The target, UPF0437 protein asl1434 from Nostoc sp.: MQVEETSIEEIQTKIKRLNSKAGQMKMDLHDLAEGLPTDYTQLMDVAAATYEIYRQLDELKQELKKLENAK

The starting binder, an antibody Fv: VH: EVQLVQSGAEVKKPGSSVKVSCKASGGSKYIIELSWVRQAPGQGLEWMGGINLISDTANYAQKFQGRVTITADESTSTAYMELSSLRSEDTAVYYCARAFLEPPEGNWYIDSWGQGTLVTVSS VL: NFMLTQPHSVSESPGKTVTISCTRSSGSFDSNPAYWYQQRPGSAPTTVIYRNSERPSGVPDRFSGSIDSSSNSASLTISGLKTEDEADYYCQSYDSSLNRLVFGGGTKLTVL

Backbone model:
């Protein structure tokens, strides 16, 4: 019974926080794209951060789904 | 392009603690992970641990588990490493470093190093 | 987890070629590439090779990297040695099972 160490509420809170970060990142990506070629040197950093946020969101959503199915 | 600036050198007594800061500038809000690596005089690089700034979780090398705490303050773009119960063998230069994730395999390497902070532990 | 083993020191004359090895105890550099750092005395390390064989901008083309799957090793090769190449060199790879950076013990290069 390892479910109690990572509660459903903790995972939901992490998902909400990461969704907020993802929303900010989408805005940053949009602004960067509209300003190109200005700040093109940030493209790789922005892409890496965006990728990592969604990678973590996918992991958390799968974990949440498993916990909710197991109760 | 990211610049990592560390706090200044410190002289500490055995049994005390040290807290080294690392402030990021440039592309700092896009830093995924900061690592801490130390180097004792005449010795090699030793990874101590790091903090993932996306998840706010720290990971520590087994050797330092229980003595090291790595934290970050996103509002100031500053990370901290605190090492407790200091001994003379903890005398070293302590580096913060940006770890960069290479998709798709997710390999991490260091692409930027701070200038280093000398911590001297002596009685 | 795994270890990275480097020779403690190597030396060679100016203008010659040196190779610094990095042997991996388990896993492969195909899955988790080698990265190489140069550290001159009194300075922070800098990256000279990433992803086994790639040079960052500003690194001279006399620096090259390779891997050999049969010996499970990575190599940093420096041709046309200059006195400014005298430094410590570290290989690094990532342990994805433990989410940790692993450094080799370092190799002191002396240019005689």
């Amino acid at each position: 019974m390892q479910v109690e160490e990572t509660s459903i509420e903790e995972i939901q809170t992490k998902i909400k926080r990461l969704n907020s970060k993802a929303g900010q990142m989408k805005m940053d990506l949009h602004d960067l794209a509209e300003g190109l070629p200005t700040d093109y040197t940030q493209l790789m950093d922005v892409a890496a951060a965006t990728y990592e946020i969604y990678r973590q969101l996918d992991e958390l959503k799968q974990e949440l789904k498993k916990l909710e199915n197991a109760k | 392009e990211v610049q990592l600036v560390q706090s200044g050198a410190e002289v500490k007594k055995p049994g005390s603690s040290v807290k080294v800061s690392c402030k990021a500038s440039g592309g700092s809000k896009y830093i995924i992970e900061l690592s801490w690596v130390r180097q004792a005089p005449g010795q090699g690089l030793e990874w101590m641990g790091g903090i993932n700034l996306i998840s706010d979780t720290a990971n520590y090398a087994q050797k330092f588990q229980g003595r090291v705490t790595i934290t970050a303050d996103e509002s100031t773009s500053t990370a901290y490493m605190e090492l407790s119960s200091l001994r003379s063998e903890d005398t070293a230069v302590y580096y913060c470093a940006r770890a960069f994730l290479e998709p798709p395999e997710g390999n991490w390497y260091i692409d930027s190093w701070g200038q280093g902070t000398l911590v001297t532990v002596s009685s | 987890n795994f270890m990275l083993t480097q020779p403690h020191s190597v030396s060679e004359s100016p203008g010659k070629t040196v190779t610094i090895s990095c042997t991996r105890s388990s896993g492969s550099f195909d899955s988790n590439p080698a990265y190489w750092y140069q550290q001159r005395p009194g300075s922070a390390p800098t990256t000279v090779i990433y992803r086994n064989s790639e040079r960052p901008s500003g690194v001279p083309d006399r620096f090259s990297g390779s891997i050999d799957s049969s010996s499970n090793s990575a190599s940093l090769t420096i041709s046309g040695l200059k006195t400014e190449d005298e430094a410590d060199y570290y290989c690094q790879s990532y342990d994805s099972s433990l989410n940790r950076l692993v450094f080799g013990g370092g190799t002191k290069l002396t240019v005689l």

The site is a helical surface where the target's nonpolar M25, V46, A48, A49 and I53 lie among charged residues such as R17, K21, D28, D45 and E52. Binder residues are marked HC (heavy chain) or LC (light chain) and numbered sequentially along each chain. Every structure and every effect on binding described here is computed, not measured.

At the start, HC Y30 in CDR-H1 rests against target M25, D45, V46 and A49 and hydrogen bonds to D28, while HC I32 meets target A48, A49 and E52. CDR-H2 lies by target R17, I53 and Q56, and CDR-H3 covers target A48, Y51 and E52. Salt bridges join HC R98 to target D45 and the framework residue HC E74 to target K21. Each design is compared with its parent, the best design up to that point.

Design 1 swaps P to I at HC position 103, in CDR-H3, where the proline leans on target Y51. The result is predicted to bind better and becomes the parent. The isoleucine reaches target A47 and A48 as well as Y51, and HC P104 also settles against that tyrosine, although HC Y30 loses target A49. A branched nonpolar side chain probably suits this patch, and removing a proline may also let the loop adjust.

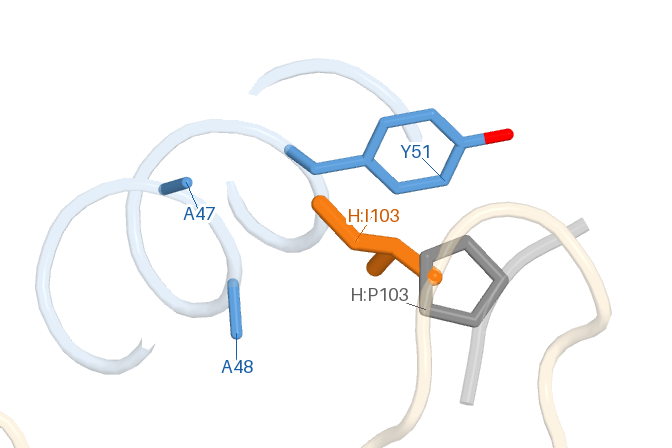
P to I at HC position 103 beside target A47, A48 and Y51, with the old side chain gray, the new one orange and target residues blue. Here and below, any dashes link polar atoms that lie close in one sampled model; the text follows the consensus of the predictions, so the two can differ.

Design 2 combines G to K at HC position 27, in CDR-H1, with A to D at HC position 99, in CDR-H3. Neither old residue has a lasting contact with the target. Computed binding goes up, and both swaps are carried forward. HC K27 hydrogen bonds to target T41 and lies against Q42, whereas HC D99 stays out of contact. The lysine's reach is a plausible explanation, but the two effects cannot be separated.

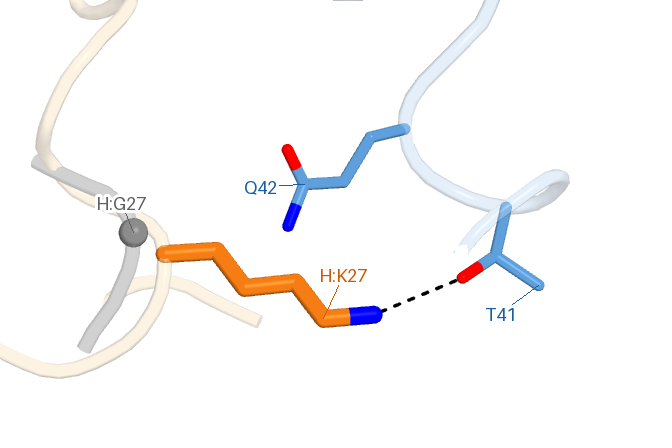
G to K at HC position 27, with target T41 and Q42.

Design 3 swaps N to D at HC position 52, in CDR-H2, where the asparagine hydrogen bonds to target Q56. Computed binding is about the same, so the parent stays. The aspartate keeps that bond but puts a negative charge near target E52. HC I54 gains target L18, while HC I32 loses target A48 and the bridge from HC E74 to target K21 opens. Gains and losses may roughly cancel.

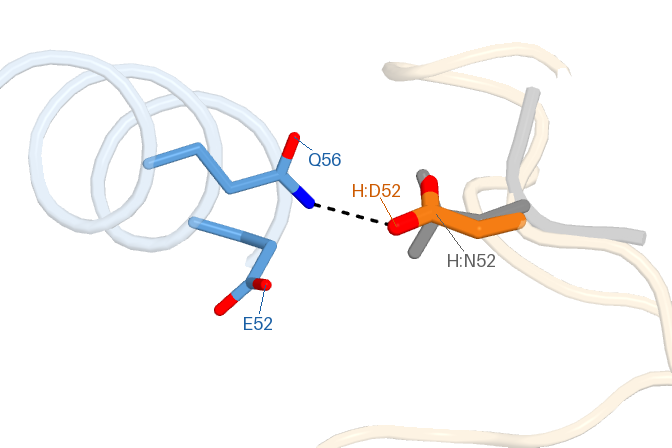
N to D at HC position 52, with target E52 and Q56.

Design 4 swaps D to E at HC position 56, a CDR-H2 residue that only grazes target R17. Predicted binding hardly moves, and the swap is dropped. The longer side chain lies along target R17 and forms a salt bridge with it, and HC S55 adds a backbone hydrogen bond to target Q56. Such polar pairings may do little more than repay the cost of displacing water.

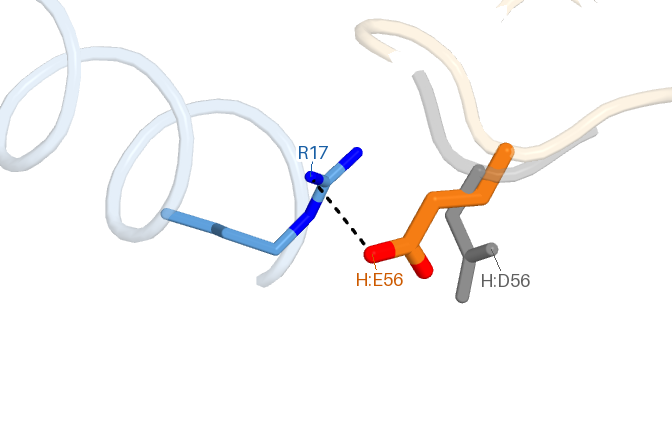
D to E at HC position 56, with target R17.

Design 5 swaps E to D at HC position 102 and N to S at HC position 107, both in CDR-H3, along with Y to W at LC position 94, in CDR-L3. None of the old residues steadily touches the target. This design is predicted to bind worse and is set aside. The new residues make no steady contact either, yet the interface shifts. Among other changes, HC K27 trades target T41 for D39, HC L101 leaves target E52, and HC E74 loses target K21. The harm seems indirect and cannot be assigned to one swap.

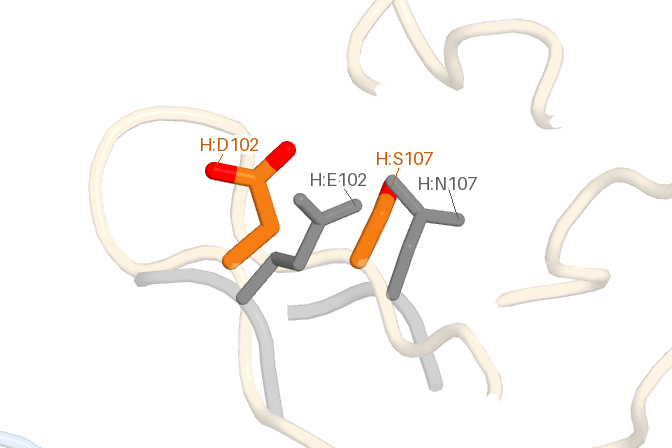
E to D at HC position 102 and N to S at HC position 107, with no target residue near enough to draw.

Design 6 swaps S to T at HC position 28, L to F at HC position 34 and N to D at HC position 52. The first two sit in CDR-H1 without lasting target contacts, and the asparagine bonds to target Q56. Computed binding goes up slightly, and all three enter the parent. HC D52 again holds target Q56 close to E52, while HC T28 and F34 remain out of contact. HC I54 gains target L18, HC I32 loses target A48, and HC Y30 loses its bond to target D28. Since the aspartate alone was neutral, the gain may involve subtle reshaping of CDR-H1.

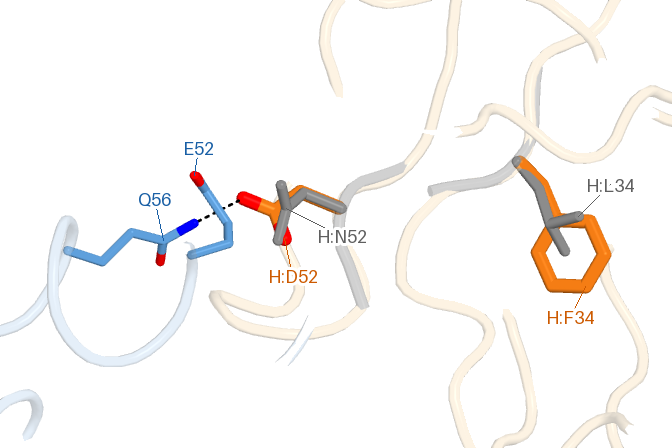
N to D at HC position 52 and L to F at HC position 34, with target E52 and Q56.

Design 7 swaps Y to W at LC position 94 by itself. The tyrosine has no steady partner on the target. Computed binding goes down sharply, and the parent is kept. The binder can no longer be placed reliably, so no new contacts can be trusted. The larger ring may disturb the neighboring loops, which could also have contributed to the loss in design 5.

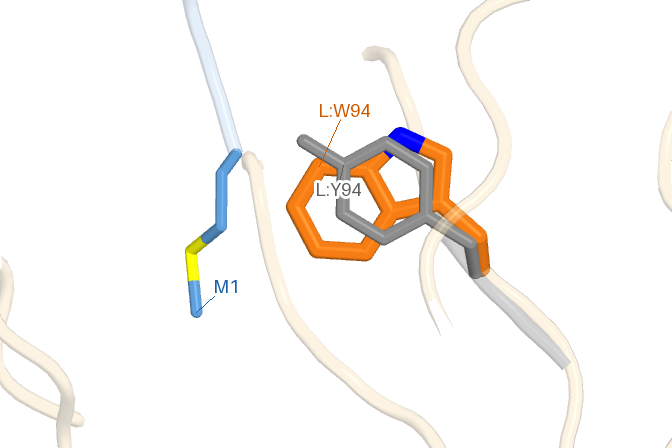
Y to W at LC position 94, with the parent laid onto the new pose and target M1 drawn.

Design 8 swaps I to L at HC position 103, where the isoleucine covers target A47, A48 and Y51. It is predicted to bind about as well as the parent, which keeps its isoleucine. Leucine retains only target Y51, and HC P104 slips off that ring, while hydrogen bonds form from HC Y30 to target D28 and from HC S55 to target R17. Either these compensate, or touching the alanines matters little.

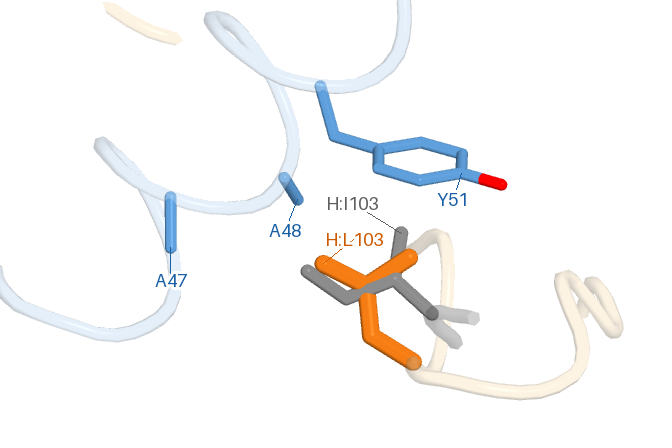
I to L at HC position 103, with target A47, A48 and Y51.

Design 9 swaps E to R at HC position 33, a CDR-H1 residue with no persistent target contact. The design is predicted to bind slightly better and takes over as parent. The arginine finds no partner either, so contacts do not explain the gain. Reversing the charge might ease longer-range repulsion from target acids such as E52.

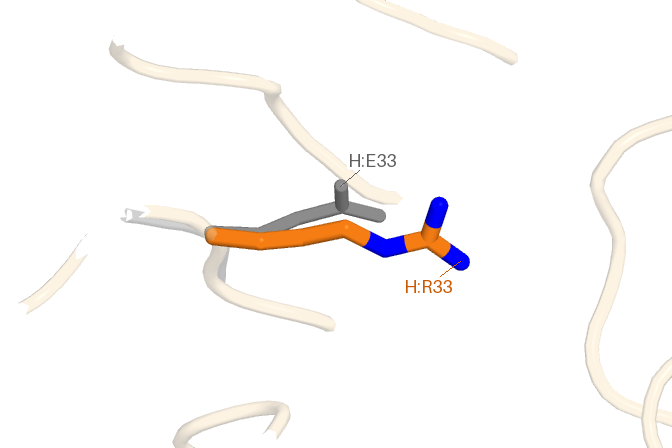
E to R at HC position 33, with no target residue near enough to draw.

Design 10 swaps R to K at HC position 98 and F to Y at HC position 100, both in CDR-H3. In the parent, the arginine bridges to target D45 and the phenylalanine rests on target M44 and D45. Computed binding is essentially level, and neither swap is kept. The lysine loses the bridge and the tyrosine only brushes the target, while HC Y30 regains target A49 and HC I32 loses target E52. The contacts do not show why these losses cost so little.

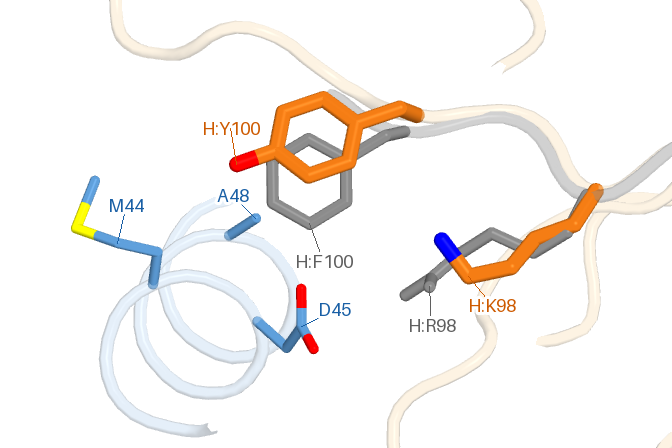
R to K at HC position 98 and F to Y at HC position 100, with target M44, D45 and A48.

Design 11 swaps P to A at LC position 33, in CDR-L1, where the proline does not engage the target. Predicted binding is much the same, and the parent stands. The alanine is also out of contact, which may be why it is tolerated. Elsewhere, HC E74 gains a salt bridge to target R17 and HC P104 leaves target Y51.

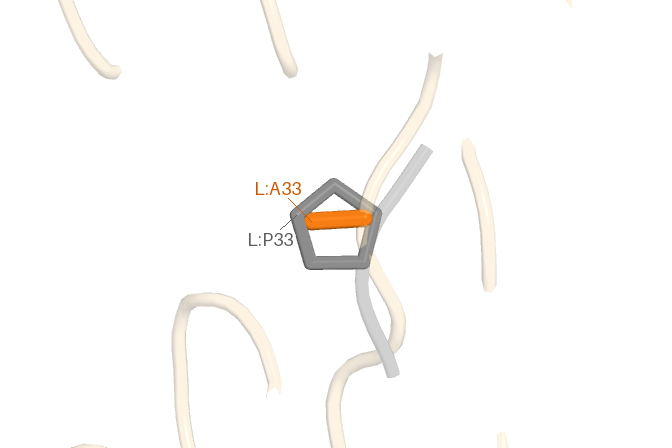
P to A at LC position 33, with no target residue near enough to draw.

Design 12 swaps K to L at HC position 27. In the current parent, this lysine forms a salt bridge with target D39 and lies against Q42. Computed binding goes up, and the leucine is carried forward. It gives up the bridge but nestles against target Q42 and D45, and HC Y30 recovers its hydrogen bond to target D28. Even polar side chains have nonpolar stems, and covering them may be worth more here than an exposed charge pair.

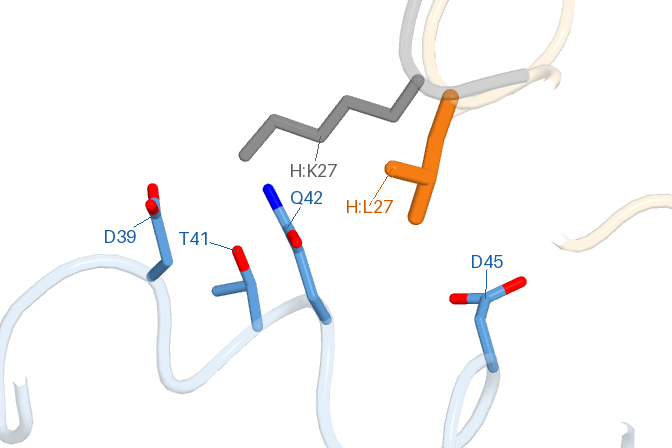
K to L at HC position 27, with target D39, T41, Q42 and D45.

Design 13 alters CDR-H1 by swapping T to S at HC position 28, K to R at HC position 29 and R to L at HC position 33. Of the old residues, only the lysine engages the target, through a salt bridge to D28. The combination is predicted to bind worse and is discarded. HC R29 preserves the bridge, and the other two remain out of contact. Despite gains by HC I32 and L53, CDR-H3 loosens: HC F100, I103 and W108 lose target M44, A47 and E52, respectively. That shift may explain the decline, though no single swap can be blamed.

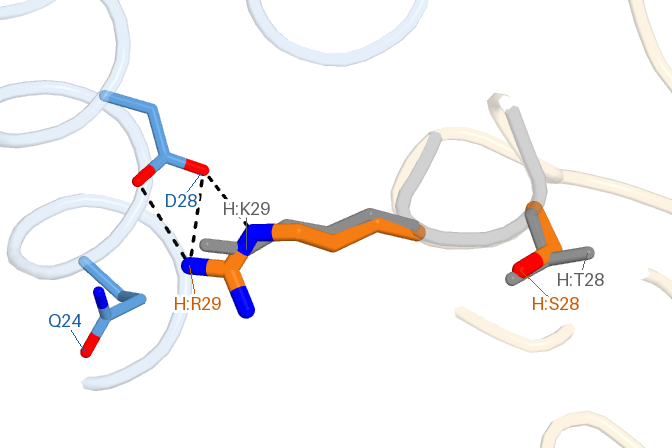
K to R at HC position 29 and T to S at HC position 28, with target Q24 and D28.

Design 14 swaps I to D at HC position 54, in CDR-H2. The isoleucine sits among target L18, E52, I53 and Q56 and makes a backbone hydrogen bond to R17. This design is predicted to bind far worse, so the isoleucine stays. The aspartate keeps the backbone bond, still touches target L18 and I53, and even forms a salt bridge with K21. Pressing a carboxylate against nonpolar side chains probably costs much more in lost hydration than the bridge returns.

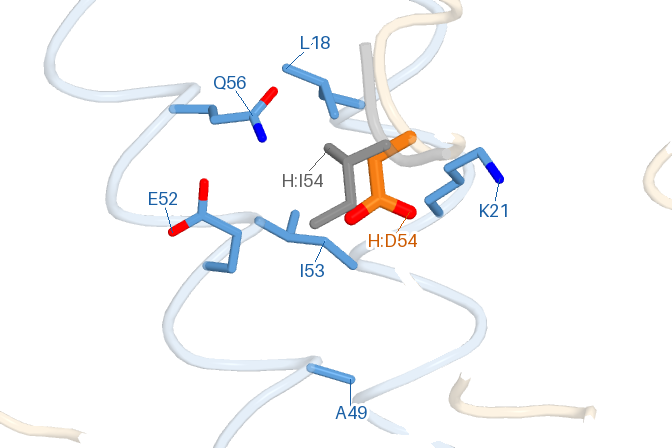
I to D at HC position 54, with target L18, K21, A49, E52, I53 and Q56.

Design 15 swaps I to V at HC position 103, where the parent touches target A47, A48 and Y51. Computed binding holds roughly steady, and the parent is retained. Valine, like leucine, contacts only target Y51. The earlier gain at this position may therefore owe more to replacing proline with a less constrained nonpolar residue than to reaching the alanines.

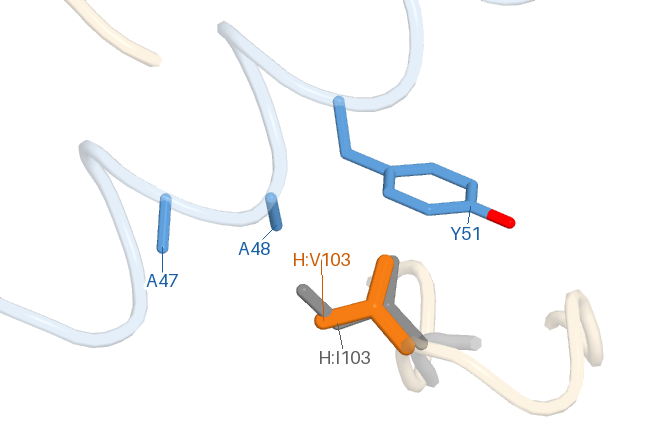
I to V at HC position 103, with target A47, A48 and Y51.

The best overall is design 12: VH: EVQLVQSGAEVKKPGSSVKVSCKASGLTKYIIRFSWVRQAPGQGLEWMGGIDLISDTANYAQKFQGRVTITADESTSTAYMELSSLRSEDTAVYYCARDFLEIPEGNWYIDSWGQGTLVTVSS VL: NFMLTQPHSVSESPGKTVTISCTRSSGSFDSNPAYWYQQRPGSAPTTVIYRNSERPSGVPDRFSGSIDSSSNSASLTISGLKTEDEADYYCQSYDSSLNRLVFGGGTKLTVL

It is predicted to bind far better than the start, with a confidently modelled interface. All its swaps are in the HC: G to L at position 27, S to T at 28, E to R at 33, L to F at 34, N to D at 52, A to D at 99 and P to I at 103.

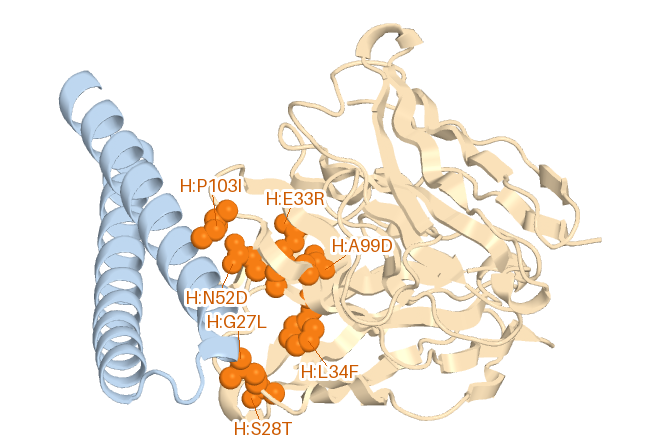
The whole final complex, with the target pale blue, the binder pale orange and side chains that differ from the start as orange spheres.

For this target, the predictions favor nonpolar side chains on all three HC loops: leucine at HC 27 against target Q42 and D45, isoleucine at HC 54 against target L18 and I53, and isoleucine, leucine or valine at HC 103 against target Y51. HC Y30 and I32 cover the surface around target A49, although neither was varied. Salt bridges from HC K29, E74 and R98 reach target D28, K21 and D45, respectively, but adding or removing a bridge is a poor guide to computed binding. Arginine is slightly favored over glutamate at HC 33. The predictions argue against proline at HC 103, and most strongly against aspartate at HC 54 and tryptophan at LC 94, where the original tyrosine makes no steady contact with the target at all.